Designing a nanobody against a transglycosylase SLT domain-containing protein

A surface that mixes oily, aromatic and charged side chains makes competing demands on a binder. Nonpolar groups gain from being buried, while polar groups resist losing their water unless they find a partner in exchange. The transglycosylase SLT domain-containing protein from the Bacteroidota/Chlorobiota group presents such a surface, built from helices and adjoining loops. All structures and binding effects described here come from computation, and none has been measured.

The target sequence is: MKKIIMLLYILAVTTQAGFCPNREKELIIVASEPIKPYQRLIYAVGMVESSLDTLAYNPVEKATGYFQVRPIRLKDFNDRTGKKYKLGDMYDYYKAEEVFLYYATLDLEKTAKAWNGSGYKTEKYWQKVKKYLQ

The starting nanobody (VHH) is: QVQLQESGGGLVQPGGSLRLSCAASGSISGFFLTGWYRQAPGKQRELVAAILIYGRTDYADSVKGRFTISRDNAKNTVYLQMNSLKPEDTAVYYCTAASLTKGLTYWGQGTQVTVSS

This is the structural model for those sequences.
């Protein structure tokens, strides 16, 4: 688990190193390279949600693991897919990644906002995620 | 390693239809993304349509409602049904398959689609 995550993050970090972060340079997500922007997004969401900690737990929301999966999200996933994952399964990075990617689209902003929820607070969430995409 | 081969391109009148096929030399069911990009002369390659690992599809705004992507995992083949074609759809269409876990993207050689009177 950690080796694959670390490999993906090493690739994402080295790719992002070619784009110096500052307010005048936005991260360019080039459509001709479909996989690296998603590796960067997974890293960025992990930084915002859990500081990359697969064992993170927020007792107030019961948000669990790398992606901070909440019970209502997991129920929706199980209902739609027929899976029977329990909240404790979200400490397993690969099961949590499956849940995250189920809701993913090719629009990175929409993907991040949809992970957070709906409404006006999703813009603030996206701004946090963007800081780690650069 | 996976090899991708496109077919089904050609010359078609505006308003016509084409169906592109992309045959893969191996299993494509585990790829995060399989889909189609296109490149018109002098322009950058752009996404047209994609099908994600769990079946969700996504399309460029310019083709929504006209193009439909599908996948047959038993045949290791991805299809692009293109209806109501316009001259601005003229491009080389490339099949792609991308593995998130391996960090690798495979491309076909491309097939020409020309929409002209």
């Amino acid at each position: 688990m950690k080796k694959i995550i670390m490999l993906l993050y090493i690739l994402a970090v080295t790719t992002q190193a070619g784009f110096c972060p500052n307010r005048e340079k936005e991260l360019i997500i080039v459509a001709s390279e479909p996989i690296k922007p998603y590796q960067r997004l997974i890293y960025a969401v992990g930084m915002v949600e859990s500081s990359l900690d697969t064992l993170a737990y927020n007792p107030v929301e019961k948000a669990t693991g790398y992606f901070q999966v909440r019970p209502i999200r997991l129920k929706d996933f199980n209902d739609r897919t027929g899976k029977k994952y329990k909240l404790g399964d979200m400490y397993d990075y690969y099961k949590a990644e499956e849940v995250f990617l189920y809701y993913a689209t090719l629009d990175l902003e929409k993907t991040a906002k949809a992970w957070n929820g709906s409404g006006y607070k999703t813009e603030k969430y996206w701004q946090k995620v963007k800081k780690y995409l650069q | 390693q996976v090899q991708l081969q496109e077919s089904g391109g050609g010359l078609v009148q505006p308003g016509g239809s084409l169906r592109l096929s992309c045959a893969a030399s191996g299993s494509i069911s585990g790829f995060f993304l399989t889909g189609w990009y296109r490149q018109a002369p002098g322009k950058q390659r752009e996404l047209v349509a994609a099908i994600l690992i769990y079946g969700r599809t996504d399309y460029a705004d310019s083709v929504k409602g006209r193009f439909t992507i599908s996948r047959d995992n038993a045949k290791n083949t991805v299809y692009l049904q293109m209806n109501s074609l316009k001259p601005e759809d003229t491009a080389v269409y490339y099949c792609t398959a991308a593995s998130l876990t391996k960090g690798l993207t495979y491309w076909g050689q491309g097939t020409q689609v020309t929409v002209s009177s």

Residues are numbered sequentially along each chain, without an antibody numbering scheme. In the starting model, binder F32 in CDR1 and L100 in CDR3 meet a nonpolar patch around target I35, Y38 and L101. CDR2 lies along the target stretch from E98 to L106. Each variant is compared with its parent, the best design up to that point.

The first mutation is L104I in CDR3, where the leucine has no steady contact with the target. The change is predicted to be tolerated, with no clear gain or loss. The isoleucine only grazes target I35, so rearranging these carbons probably matters little. The parent is retained.

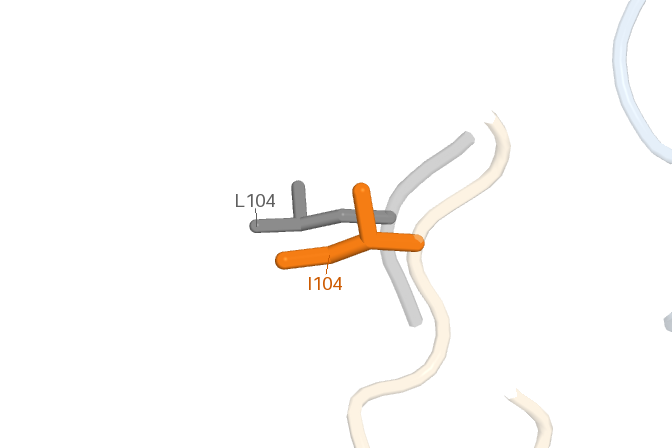
L104I has no target residue near enough to draw; in the close-ups, old side chains are gray, new ones orange and target residues blue. These views use one predicted model apiece and draw its polar contacts as dashes; a bond that most other predictions lack is treated as absent in the text.

A98V enlarges a CDR3 alanine that rests against target I35. This variant is expected to be a much weaker binder and is set aside. It cannot be placed on the target with confidence, so its contacts are unknown. One possibility is that a branched side chain crowds a spot suited to a methyl group.

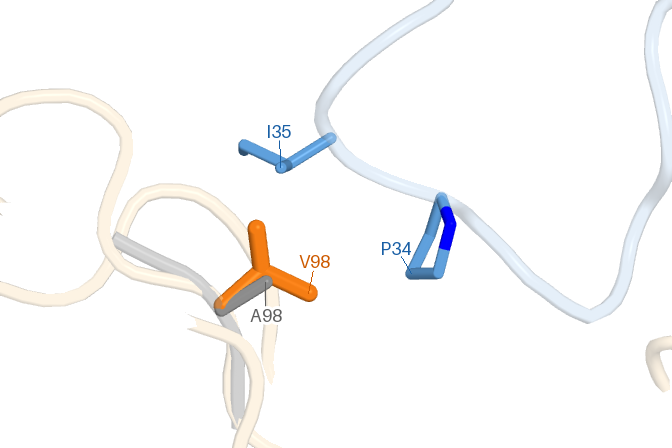
A98V is shown with target P34 and I35, the variant laid onto the earlier design's pose.

In CDR2, I53L replaces an isoleucine that makes no lasting contact. The mutation is expected to enhance affinity. The leucine reaches target L101 and Y102, and neighboring binder Y54 gains contacts with target F77, T81 and K83. Meanwhile, binder L52 loses target L106, and binder R56 loses target T105. Moving the branch point away from the backbone seems to let the side chain reach nonpolar surface and the loop settle differently. This variant becomes the parent.

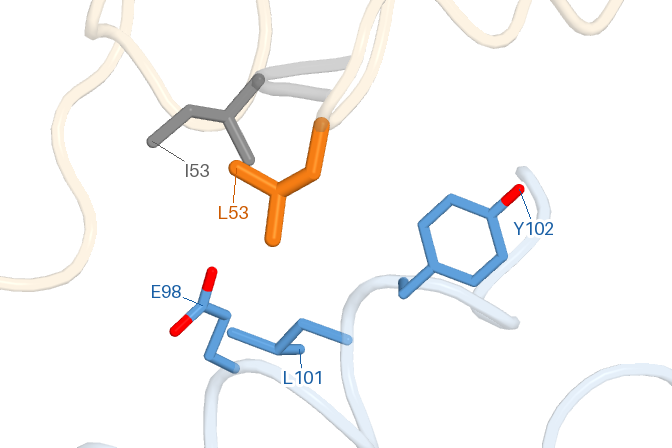
I53L is shown with target E98, L101 and Y102.

D58H alters a CDR2 aspartate that lies against target T105 and L106 and hydrogen bonds to the backbone of L106. The variant is predicted to bind far worse. Histidine still touches L106, but the hydrogen bond disappears and the pose shifts. Binder L52 regains L106, while binder Y54 loses target F77 and K83, and framework Y37 loses target S32. The compact carboxylate probably secures the loop in a way the bulkier ring cannot, and D58 stays.

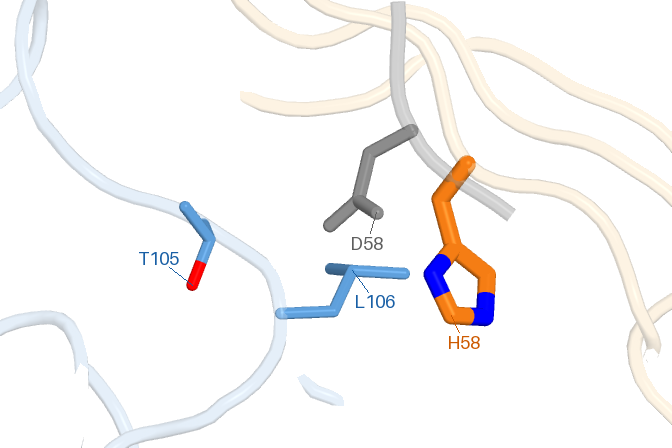
D58H is shown with target T105 and L106.

The next variant combines G55D in CDR2 with S99T in CDR3. The glycine has no steady target contact, and the serine only brushes target I35. Together the mutations are computed to be favorable. D55 still finds no regular partner, and T99 remains at the fringe of I35. Elsewhere, binder F32 picks up contact with I35, and binder Y54 loses target K83. These small differences do not clearly explain the gain, and neither mutation can be credited alone. Both pass into the new parent.

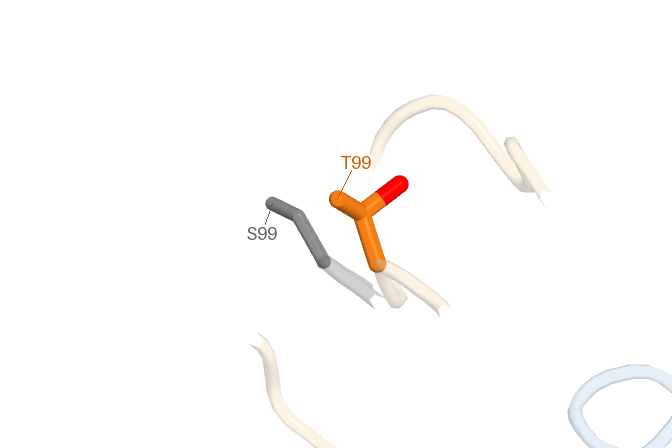
S99T is shown with no target residue close enough to be drawn.

R56K exchanges one positive CDR2 side chain for another. The arginine lies against target Y102 and hydrogen bonds to the backbone at Y102 and A104. Affinity is expected to remain about the same. Lysine keeps both interactions with Y102 but loses the bond to A104, while binder A50 gains contact with target L106. A long side chain ending in a hydrogen bond donor appears sufficient. The parent keeps its arginine.

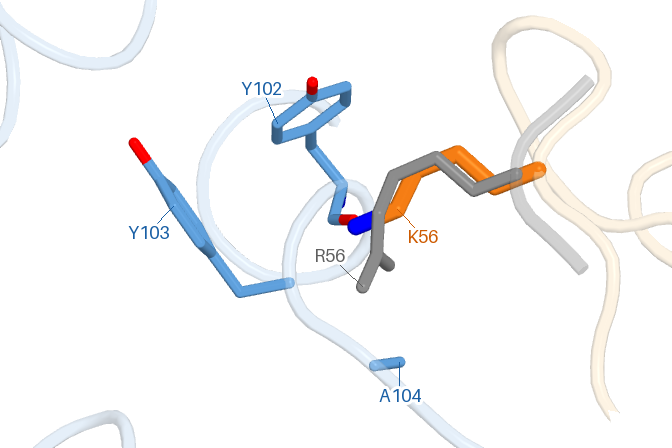
R56K is shown with target Y102, Y103 and A104.

F32W in CDR1 is paired with Y59F in CDR2. F32 sits against target I35, Y38 and L101, whereas Y59 has only a glancing contact with target L106. The pair is predicted to be highly damaging and is dropped. Tryptophan keeps the phenylalanine's partners and adds target P34, and F59 stays at the edge of L106, so the contacts do not explain the loss. The larger ring may fit poorly, or the missing hydroxyl may matter to the nanobody itself.

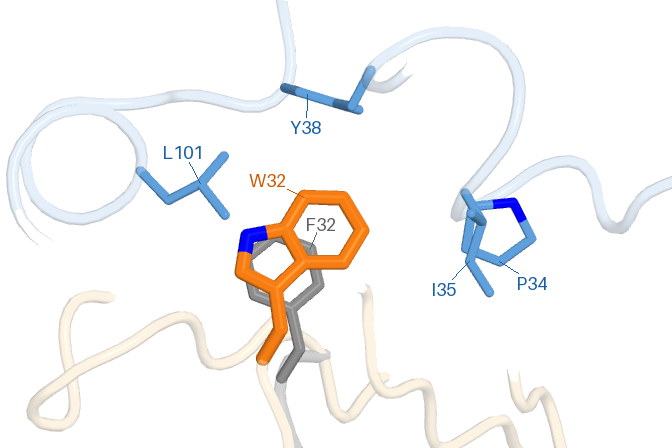
F32W is shown with target P34, I35, Y38 and L101.

Another variant joins A50S in CDR2 to T99N in CDR3. The old residues make only light contact, A50 with target L106 and T99 with target I35. The combination is expected to reduce affinity sharply. The nanobody adopts a different pose, with S50 against L106 and N99 lacking a steady partner. Greater polarity beside these nonpolar residues may be costly, though the two effects cannot be separated. Neither mutation is kept.

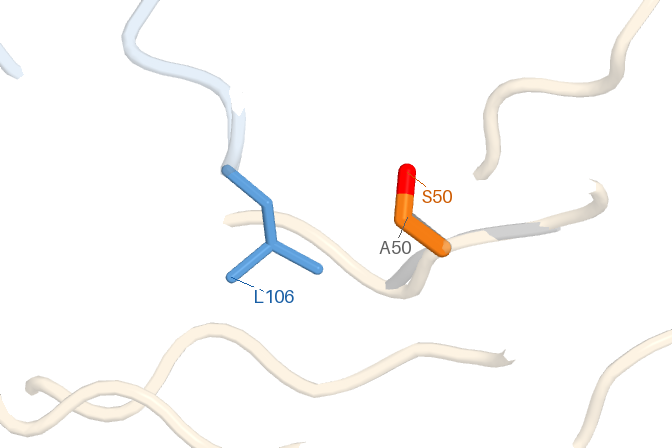
A50S is shown with target L106, the old binder laid onto the new pose.

T101R changes a CDR3 threonine whose backbone hydrogen bonds to target Y9. This mutation is predicted to be advantageous. In place of that bond, the arginine lies along target Y94 and forms a salt bridge with target E97. It likely suits the spot because its long side chain can cover aromatic surface while delivering a positive charge to the glutamate. The variant becomes the parent.

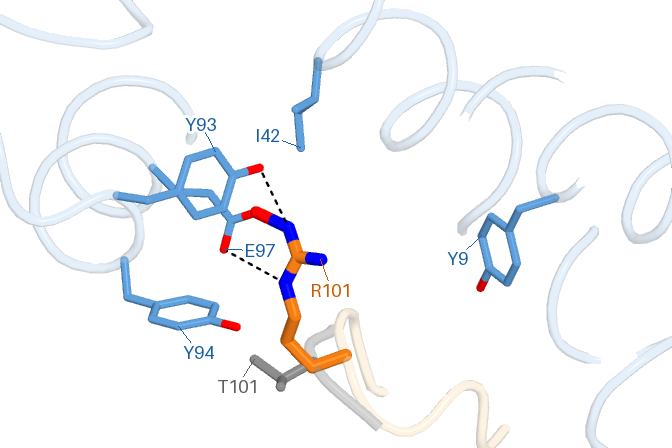
T101R is shown with target Y9, I42, Y93, Y94 and E97.

F32D and G103N are then introduced together. Binder F32 contacts target I35, Y38 and L101, while G103 in CDR3 has no consistent partner. The result is expected to be a far weaker binder and is not carried forward. D32 loses the whole nonpolar patch, although N103 touches target K36 and Y38 and hydrogen bonds to their backbone. The pose shifts, and binder L100 gains target Y38 but loses target E97 and its backbone hydrogen bond to target Q39. Replacing an aromatic ring with a charge is a plausible cause, but losing the flexible glycine may also contribute.

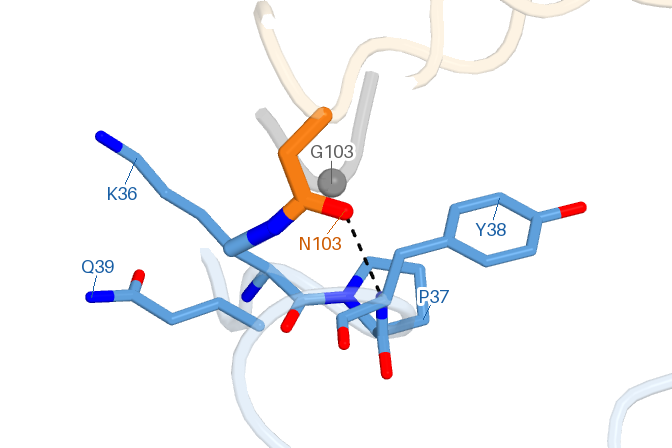
G103N is shown with target K36, P37, Y38 and Q39, the old binder laid onto the new pose.

Y54E replaces a CDR2 tyrosine that contacts target F77, T81, E98 and Y102 and hydrogen bonds to E98. The mutation is computed to be strongly unfavorable. Glutamate retains T81 and Y102, but loses F77 and the hydrogen bond, and brings a negative charge close to E98. Both the lost ring and charge repulsion probably count against it, and the parent stands.

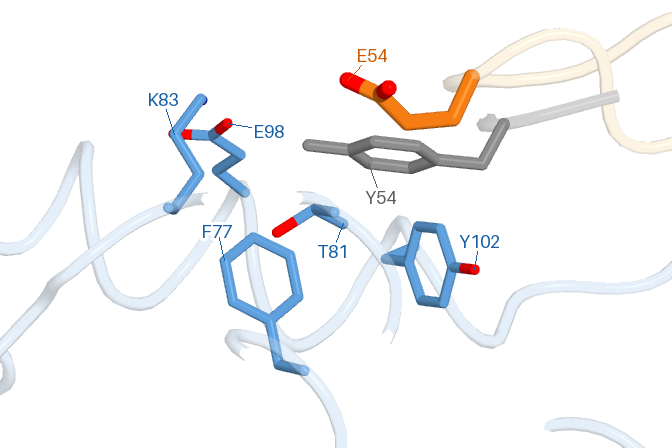
Y54E is shown with target F77, T81, K83, E98 and Y102.

T105S removes a methyl group from a CDR3 threonine that touches target P34. The change is predicted to be neutral. Serine maintains the contact, suggesting that the methyl adds little. With no clear advantage, it is not adopted.

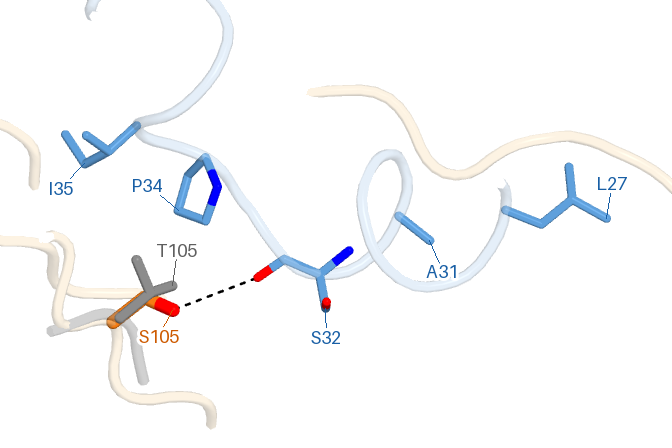
T105S is shown with target L27, A31, S32, P34 and I35.

Y54S puts a small, uncharged residue in place of the tyrosine that spans target F77, T81, E98 and Y102. The variant is predicted to bind much worse. Serine reaches only Y102. Binder R56 also loses its side-chain packing with Y102, and binder D58 loses target T105, although framework K64 no longer sits near the like charge of target K110. Since serine brings no charge, repulsion alone is unlikely to explain the losses at position 54. The tyrosine's ring and hydroxyl both appear useful, and it stays.

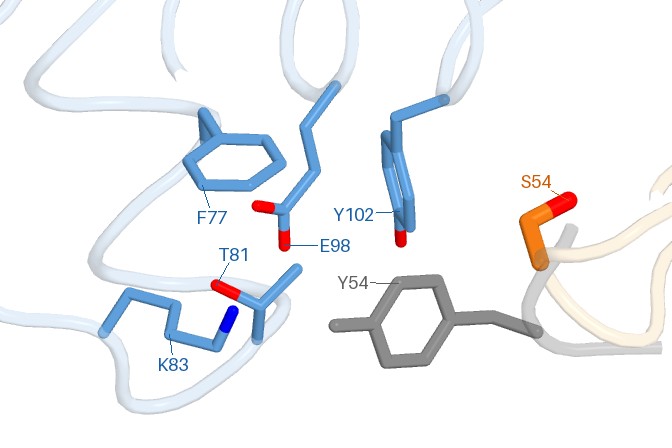
Y54S is shown with target F77, T81, K83, E98 and Y102.

R56V substitutes a short, branched side chain for the arginine, which in this parent touches target Y102 and Y103 and hydrogen bonds to the backbone at Y102 and A104. The mutation is expected to reduce affinity greatly and is discarded. No reliable binding arrangement emerges, so any explanation is tentative. Valine lacks both the reach and the side-chain donor that arginine shares with the tolerated lysine.

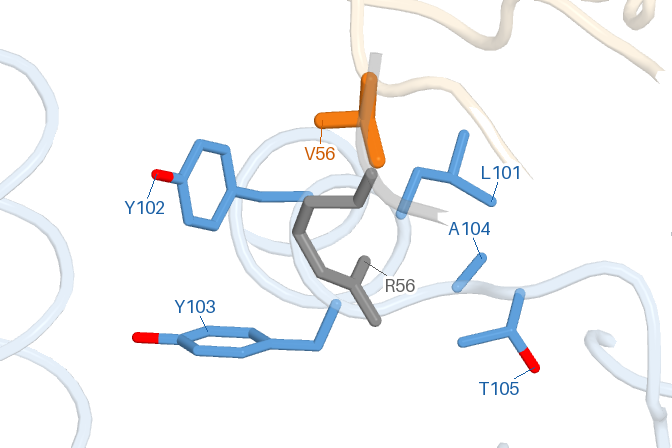
R56V is shown with target L101, Y102, Y103, A104 and T105.

T99P and G103L both fall in CDR3, where the threonine skims target I35 and the glycine has no steady contact. The pair is predicted to be very damaging. P99 has no regular partner, L103 meets target Y9 and V13, and the pose shifts. Binder K64 moves away from target K110, but binder L100 loses target E97 and its backbone bond to target Q39. Adding proline and removing glycine both restrict a backbone, so either could distort the loop. The parent is unchanged.

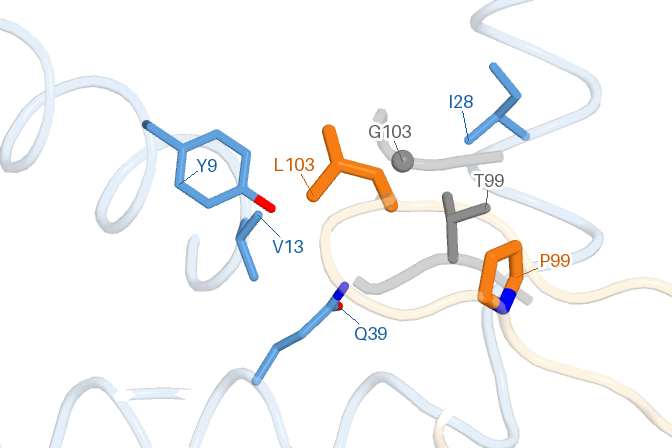
G103L and T99P are shown with target Y9, V13, I28 and Q39.

A98V is now tested in the current parent, where the alanine touches target P34 and I35. The variant is expected to be a weaker binder, though by a smaller margin than in the starting design. Valine keeps the same partners, so no lost contact accounts for the result. Both tests are consistent with a snug space that favors the smaller residue, and alanine is retained.

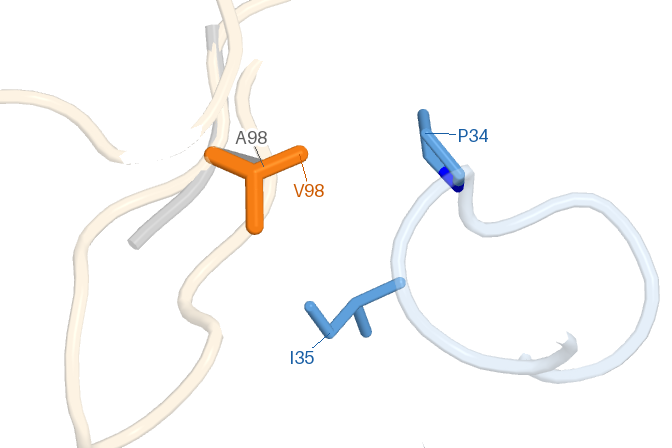
A98V is shown with target P34 and I35, the old binder laid onto the new pose.

The best design overall carries I53L, G55D, S99T and T101R. It is predicted to bind far better than the starting nanobody, and its interface is modelled with confidence.

Its sequence is: QVQLQESGGGLVQPGGSLRLSCAASGSISGFFLTGWYRQAPGKQRELVAAILLYDRTDYADSVKGRFTISRDNAKNTVYLQMNSLKPEDTAVYYCTAATLRKGLTYWGQGTQVTVSS

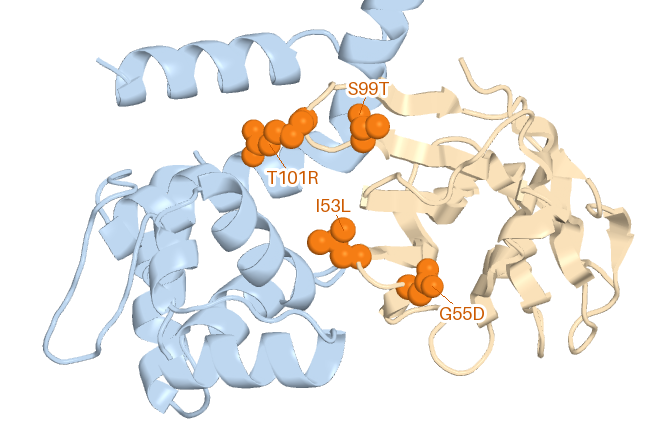
The final complex is shown with the target in pale blue, the binder in pale orange and the side chains that differ from the start as orange spheres.

The predictions favor a binder that covers this target's nonpolar patches and places polar partners precisely beside them. In CDR2, that means leucine at 53 against target L101, and tyrosine at 54 among target F77, T81, E98 and Y102. A long, positive donor at 56 and aspartate at 58 engage the target backbone from Y102 to L106. In CDR3, the models favor a small alanine at 98 beside target P34 and I35, and arginine at 101 to meet target Y94 and E97. Binder F32 and L100 cover target I35 and L101, although F32 is varied only alongside other mutations and L100 is never varied. D55 and T99 are supported only as a pair, while binder positions 104 and 105 accept conservative changes.

The predictions argue against an acidic or small residue at 54, a short nonpolar one at 56, histidine at 58 and extra bulk at 98. They also counsel caution with combined changes that replace F32 or disturb the CDR3 backbone, since added contacts in those variants do not bring better predicted binding.